# Side-chain choices in a minibinder against an N-acetyltransferase domain

A proline, flanked by an arginine and an aspartate, presents its nonpolar ring from a loop of the target, an N-acetyltransferase domain-containing protein. Nearby runs a helix with small alanine and serine side chains. The starting design, a 68-residue minibinder, lays its first two helices across this surface.

Target sequence: MLHYKKEIPEMTDLLALYSSVGWTNYTNNPTMLEEAVKASLWQLAVYDKEELVAYIRLVGDGHSVIFVQDLLVRPDHQRQGIGKKLLEEALATFPTVYQRLLVTERSEKNLAFYQSLGFVELSEQACTGMIYKN

Starting binder sequence: RTKEEYMSEFFRLQAKILRKFKDIISFETLMEVLKIVQEAREGGEAESYEEGVRQLEKIFERLAKLLQ

In silico complex, binder last:
Amino acid sequence: MLHYKKEIPEMTDLLALYSSVGWTNYTNNPTMLEEAVKASLWQLAVYDKEELVAYIRLVGDGHSVIFVQDLLVRPDHQRQGIGKKLLEEALATFPTVYQRLLVTERSEKNLAFYQSLGFVELSEQACTGMIYKN
Amino acid sequence: RTKEEYMSEFFRLQAKILRKFKDIISFETLMEVLKIVQEAREGGEAESYEEGVRQLEKIFERLAKLLQ
Repeated sequence: MLHYKKEIPEMTDLLALYSSVGWTNYTNNPTMLEEAVKASLWQLAVYDKEELVAYIRLVGDGHSVIFVQDLLVRPDHQRQGIGKKLLEEALATFPTVYQRLLVTERSEKNLAFYQSLGFVELSEQACTGMIYKN
Repeated sequence: RTKEEYMSEFFRLQAKILRKFKDIISFETLMEVLKIVQEAREGGEAESYEEGVRQLEKIFERLAKLLQ
């Protein structure tokens, strides 16, 4: 039975989850991850017994903008609707925010997933996304 | 055994190690565990997860001896 909790998980649990999905930029800098999750607007964790198996993290002001920064599901729990439920809870928590945004890795799977939840690509909205190149 | 069974065993063992030994695990050993996870994922097959379990079992035994 899955347990949904509004909390910041223990750092060792977060590192296990982030490593399970290959997010080495985070796992190679645990201090940055710890600071990032503490600074987040809203999060929701999913436990299977005592194991952290999924997590969503939002940033933003909660009034004009929210940004879905992280959405992770441990591979052995994927394709069970957990990611969808996490994102639905996030959107339901901030239903009137003007901009509800994300950036995701370009793939047919990701596009289909987010479109099924009502997201559209920025190109359909007469605007564009920009990332600062280092 | 299936890829899914090896994968589930692998992630459960990874989580167990990090939780059980969180108070004594060195940063170097923690990074070693995370590298094993990356290698198992990059392999992506039953055999890579099976090898990952063997590697994690060695780390588990090493850490358990520190508690003796």

Every structure and binding outcome here is a prediction, with no measured affinity behind it. Each variant is compared with the parent sequence, the best design so far, and a mutation is carried forward only where stated. All mutations are in the binder.

## 1. S8K

S8, in binder helix 1, rests against target D76. With lysine there, predicted affinity falls sharply, and no reliable binding pose emerges. Opposite charges might be expected to attract, but the long side chain may not fit where serine does.

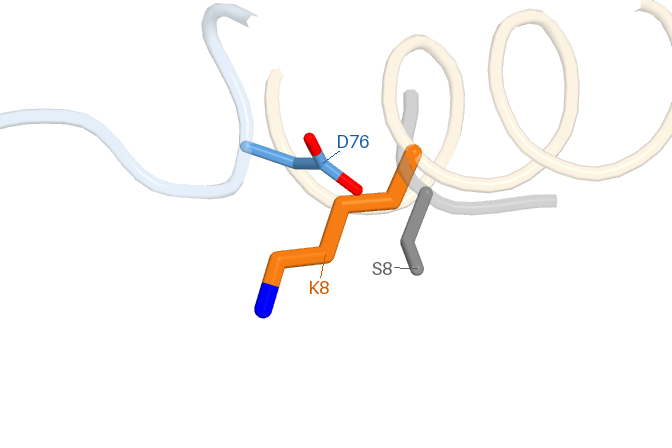
S8K beside target D76, with the old side chain gray, the new one orange and the target residue blue. Dashes in these pictures mark polar contacts in a single prediction; some don't hold up in repeat predictions, and the text doesn't count them.

## 2. S8P

Proline replaces the same serine next to target D76. Predicted affinity falls steeply, leaving the binder's placement uncertain. Proline lacks both serine's hydroxyl and a backbone NH, and it probably distorts the helix.

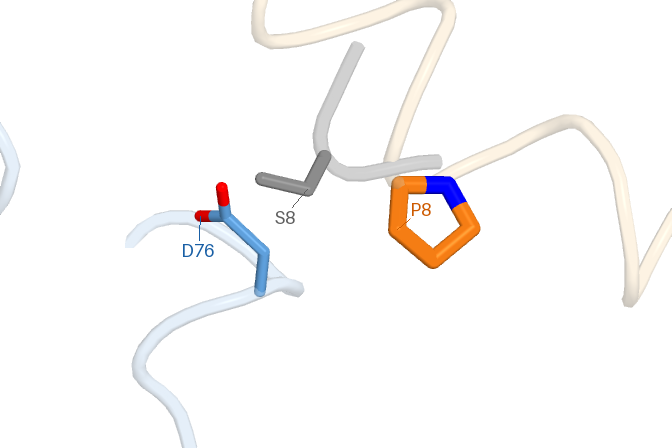
S8P with target D76.

## 3. R19T

R19, further along helix 1, lies against target E50. Threonine makes predicted affinity fall, and the complex has no dependable pose. Threonine branches at its beta carbon, a shape that helices accommodate poorly, which may be the cause.

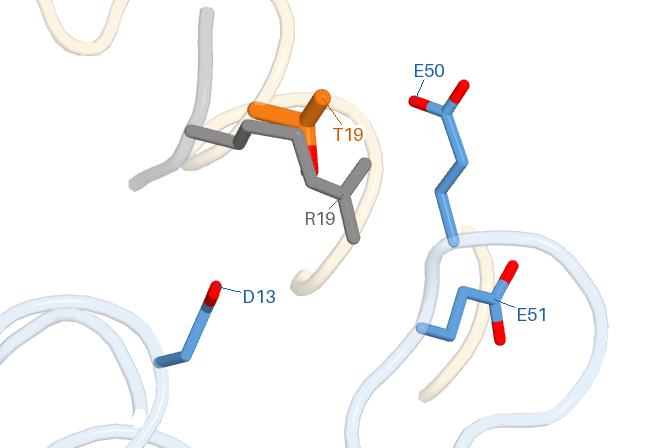
R19T with target D13, E50 and E51.

## 4. L18S

L18 of helix 1 covers target A16. Changing it to serine brings a large fall in predicted affinity. The docking becomes uncertain, plausibly because a small polar group cannot bury alanine's methyl as leucine does.

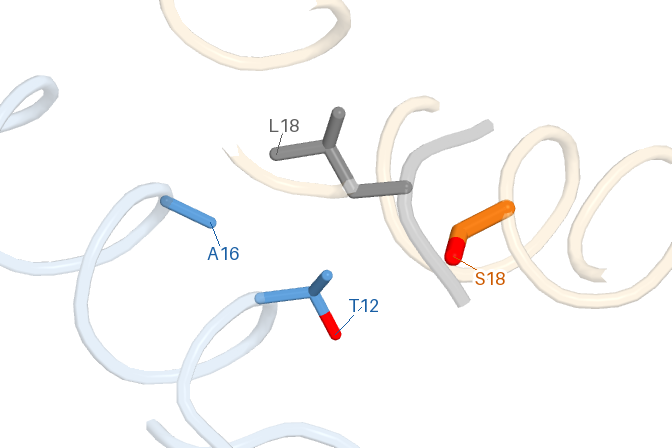
L18S laid onto the parent's pose, with target T12 and A16.

## 5. R19V

Valine takes the place of the arginine that meets target E50. Predicted affinity falls, with no trustworthy pose to inspect. Valine is nonpolar but shares threonine's branching, suggesting that shape matters more than polarity here.

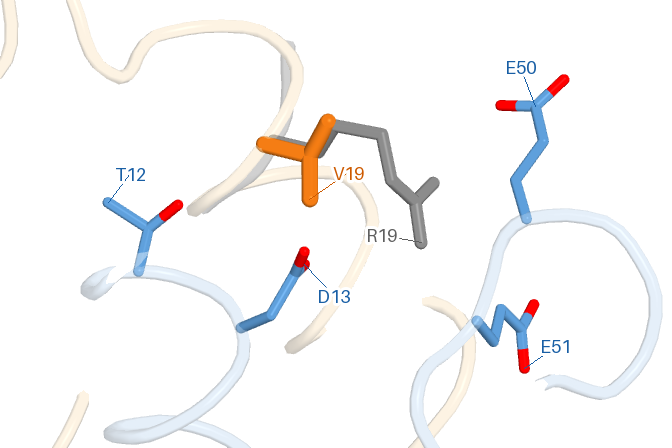
R19V with target T12, D13, E50 and E51.

## 6. F11D

The ring of F11, in helix 1, nestles among target S20, R74, P75 and D76. With aspartate, predicted affinity falls far below that of the parent sequence. No clear pose remains. The mutation likely removes nonpolar cover from P75 while placing negative charge near D76.

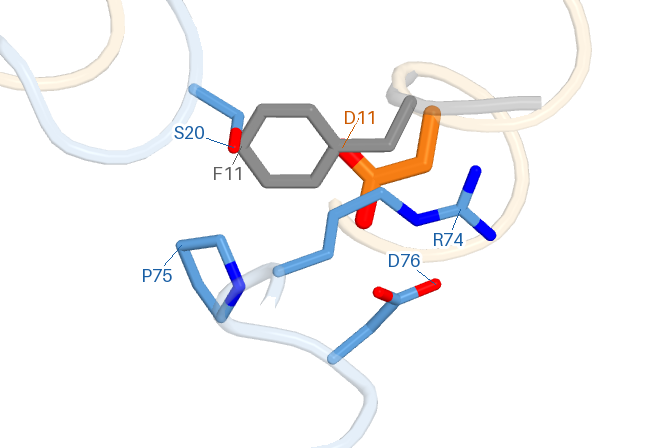
F11D laid onto the parent's pose, with target S20, R74, P75 and D76.

## 7. R41Y

From helix 2, R41 hydrogen-bonds to the backbone of target S20 and V21 and lies against them and G22. Tyrosine causes a steep fall in predicted affinity and leaves the pose unresolved. Its rigid ring probably cannot reproduce the way arginine reaches and donates to neighboring carbonyls.

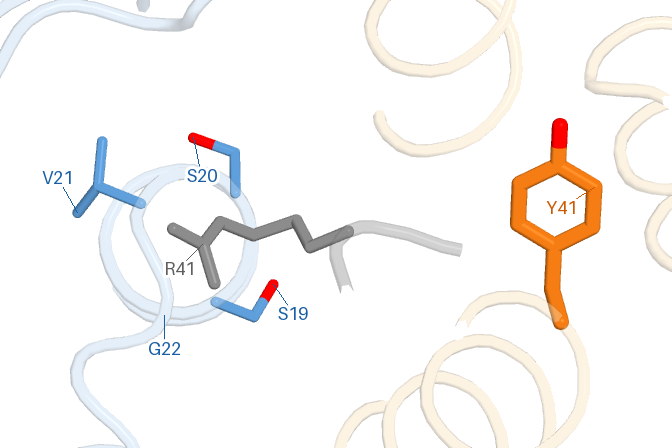
R41Y laid onto the parent's pose, with target S19, S20, V21 and G22.

## 8. R41E

Glutamate reverses the charge of the residue bonded to target S20 and V21. Predicted affinity falls, though less than with tyrosine. The pose is again unreliable. Glutamate cannot donate those hydrogen bonds, but its flexibility may make it easier to accommodate than a ring.

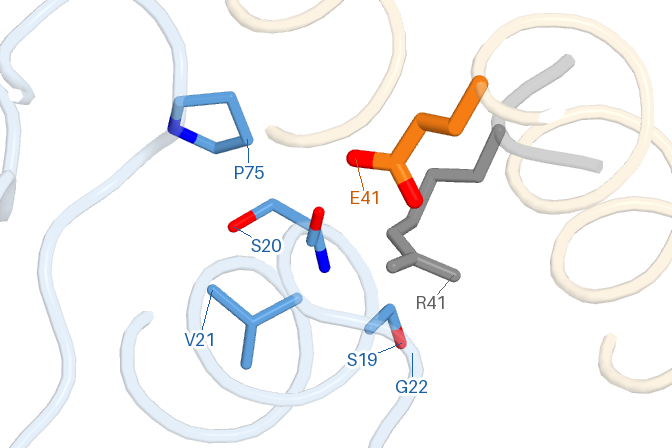
R41E with target S19, S20, V21, G22 and P75.

## 9. R19A

Alanine trims away most of the side chain that touches target E50. Predicted affinity is essentially unchanged, so the parent sequence stays. A19 only grazes target T12, which binder L18 now contacts. Arginine thus seems dispensable, and tolerance of helix-friendly alanine supports branching as the trouble with threonine and valine.

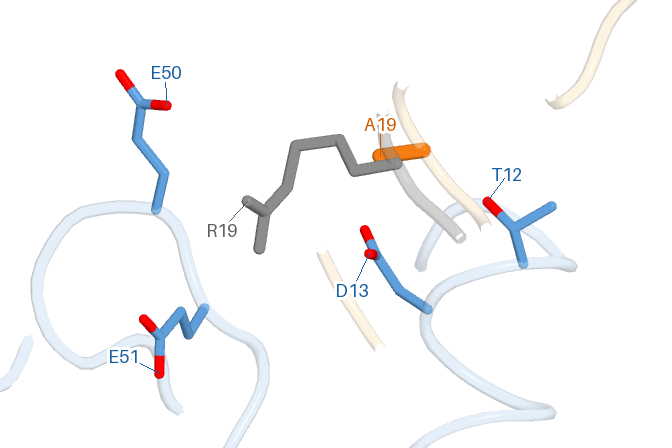
R19A with target T12, D13, E50 and E51.

## 10. Q14A

Q14 of helix 1 sits against target A16, hydrogen-bonding to its backbone and to target S19. Predicted affinity falls heavily with alanine, and the binder finds no definite position. A methyl group offers neither glutamine's reach nor its amide, which probably explains the loss.

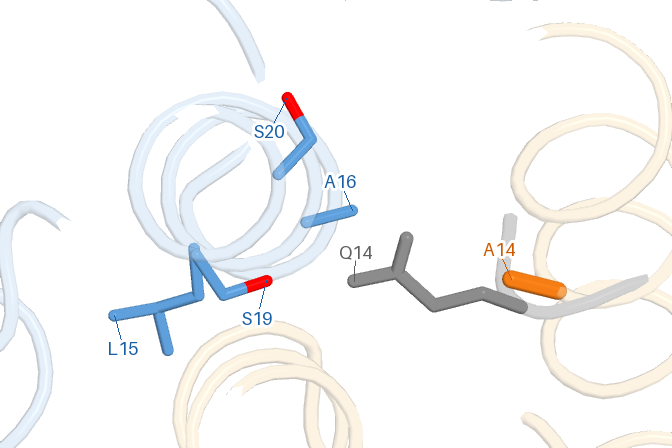
Q14A laid onto the parent's pose, with target L15, A16, S19 and S20.

## 11. V37H

V37, in helix 2, presses against target S19. Substituting histidine produces a large fall in predicted affinity. The new contacts cannot be read reliably, but a bigger, polar ring may crowd the target helix.

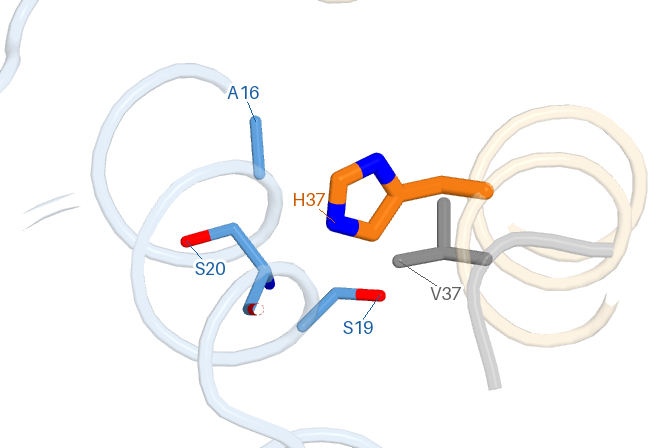
V37H with target A16, S19 and S20.

## 12. K22E

K22, in a binder loop, only brushes target E10 and T12. When it becomes glutamate, predicted affinity falls sharply and the pose is in doubt. Such light contacts do not explain so large an effect, though repulsion from target E10 and D13 could contribute.

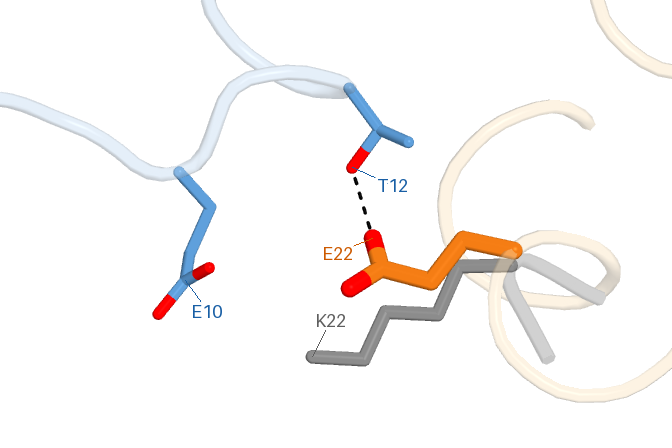
K22E with target E10 and T12.

## 13. L34Y

L34 of helix 2 makes glancing contact with target L15, S19 and T27. With tyrosine, predicted affinity falls a long way. No convincing pose results. One possibility is that the hydroxyl ends up buried without room or a hydrogen-bond partner.

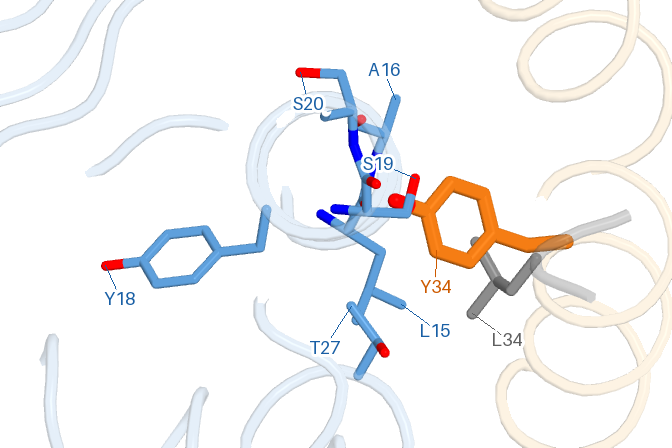
L34Y laid onto the parent's pose, with target L15, A16, Y18, S19, S20 and T27.

## 14. E45T

E45 lies in a binder loop and has no consistent contact with the target. With threonine, predicted affinity rises, and this variant becomes the parent sequence. T45 also stays clear of the target, but binder R12 gains a salt bridge to target D48. The benefit is presumably indirect, perhaps through loop shape or reduced negative charge.

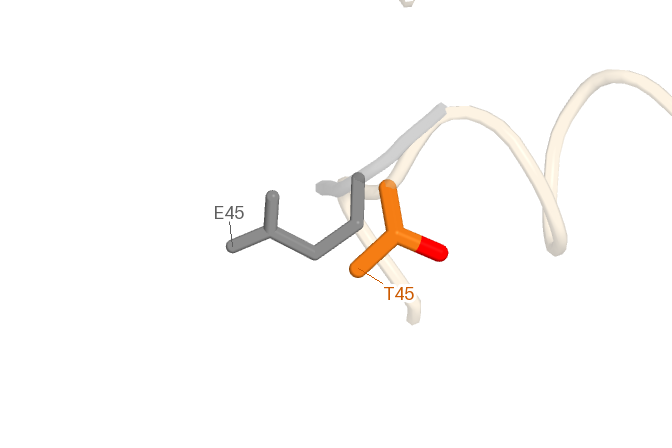
E45T, with no target residue close enough to be drawn.

## 15. F10M

F10, in helix 1, makes no lasting contact with the target. Methionine brings a large rise in predicted affinity and joins E45T in the parent sequence.

M10 does not engage the target either. Binder L18 gains contact with target T12, while binder R12 loses its bridge to D48, Q14 its bond to the A16 backbone, and K22 its contact with T12. These shifts do not explain the gain. Flexible methionine may let the binder's own helices settle together better.

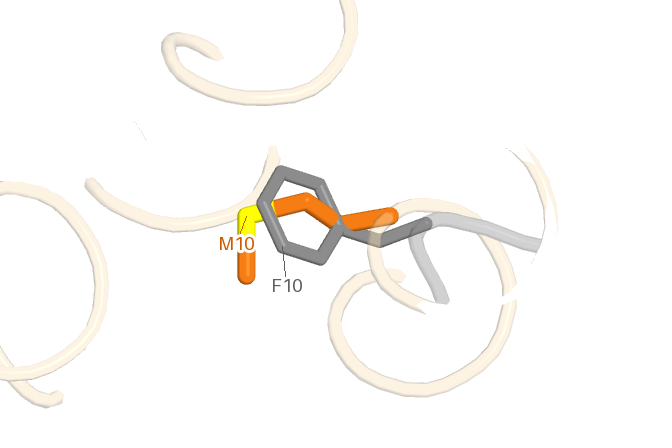
F10M, with no target residue near enough to show.

## 16. L34F

In the current parent sequence, L34 rests on target L15 and T27. Predicted affinity rises strongly with phenylalanine, and the mutation is carried forward.

F34 keeps those partners and adds target S19. Elsewhere, binder M7 gains contact with target D76, Q14 recovers its bond to the A16 backbone, and Q38 bonds to the S19 backbone. Binder A15 leaves target E51, and R19 loses its contact and salt bridge with E50.

The ring probably fills this patch better than leucine. The contrast with tyrosine points to the hydroxyl, although L34Y lacks E45T and F10M, so the comparison is imperfect.

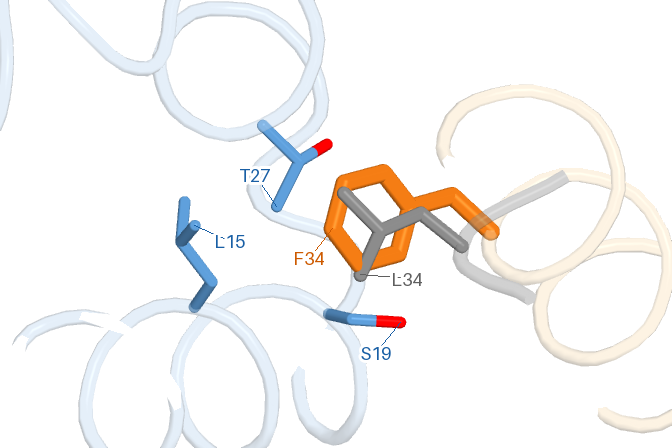
L34F with target L15, S19 and T27.

## 17. R54K

R54, in helix 3, has no regular partner on the target. Lysine leaves predicted affinity about level and is not kept. K54 likewise stays off the interface. Binder R12 no longer sits close to the similarly charged target R74, but that brings no evident benefit.

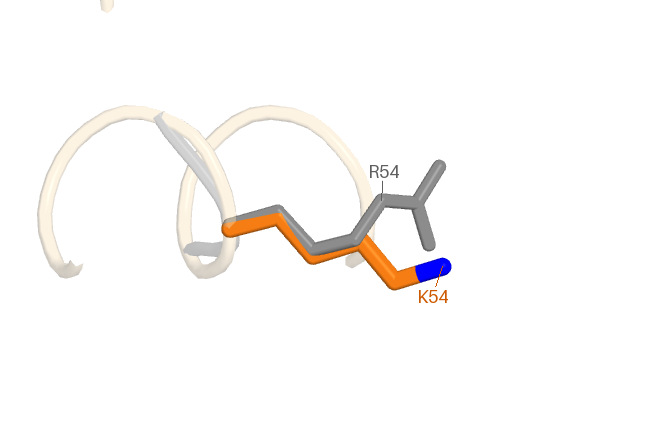
R54K, with no target residue close enough to be drawn.

## 18. Q14S

Serine replaces the glutamine that lies on target A16 and bonds to its backbone and to target S19. Predicted affinity falls steeply, and the pose loses definition. Together with Q14A, this suggests that polarity is of little use here without length.

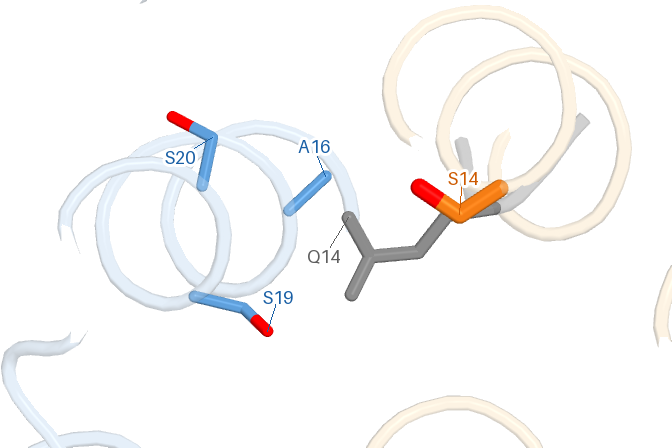
Q14S with target A16, S19 and S20.

## The best design and what the target favors

The best design combines E45T, F10M and L34F. Its predicted affinity is far above that of the start, and its interface is modelled with confidence.

Final binder sequence: RTKEEYMSEMFRLQAKILRKFKDIISFETLMEVFKIVQEAREGGTAESYEEGVRQLEKIFERLAKLLQ

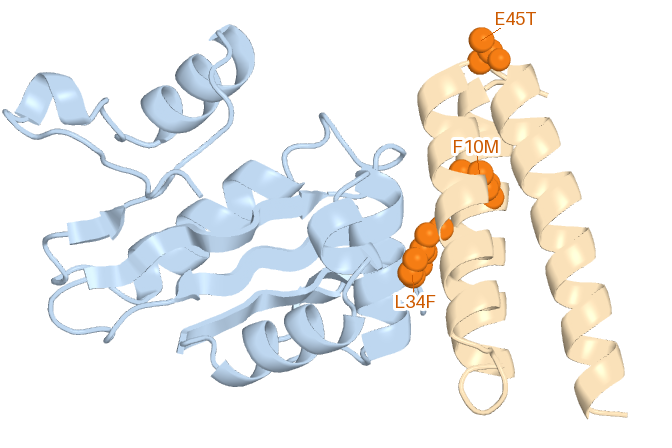
The whole final complex, with the target pale blue, the binder pale orange and the side chains that differ from the start as orange spheres.

On binder helix 1, the predictions favor a small polar residue at 8, where serine now hydrogen-bonds to target D76, and an aromatic ring at 11 against the P75 loop. They also favor a long amide at 14 to reach target A16 and S19, and a nonpolar side chain at 18 over T12 and A16.

On helix 2, they favor phenylalanine at 34 against target L15, S19 and T27, compact valine at 37, and arginine at 41 for the backbone of S20 and V21. Away from the interface, methionine at 10 and threonine at 45 are preferred for reasons that remain unclear.

The predictions argue against lysine or proline at 8, acidic residues at 11, 22 or 41, short side chains at 14 or 18, beta-branching at 19, histidine at 37, and tyrosine at 34 or 41.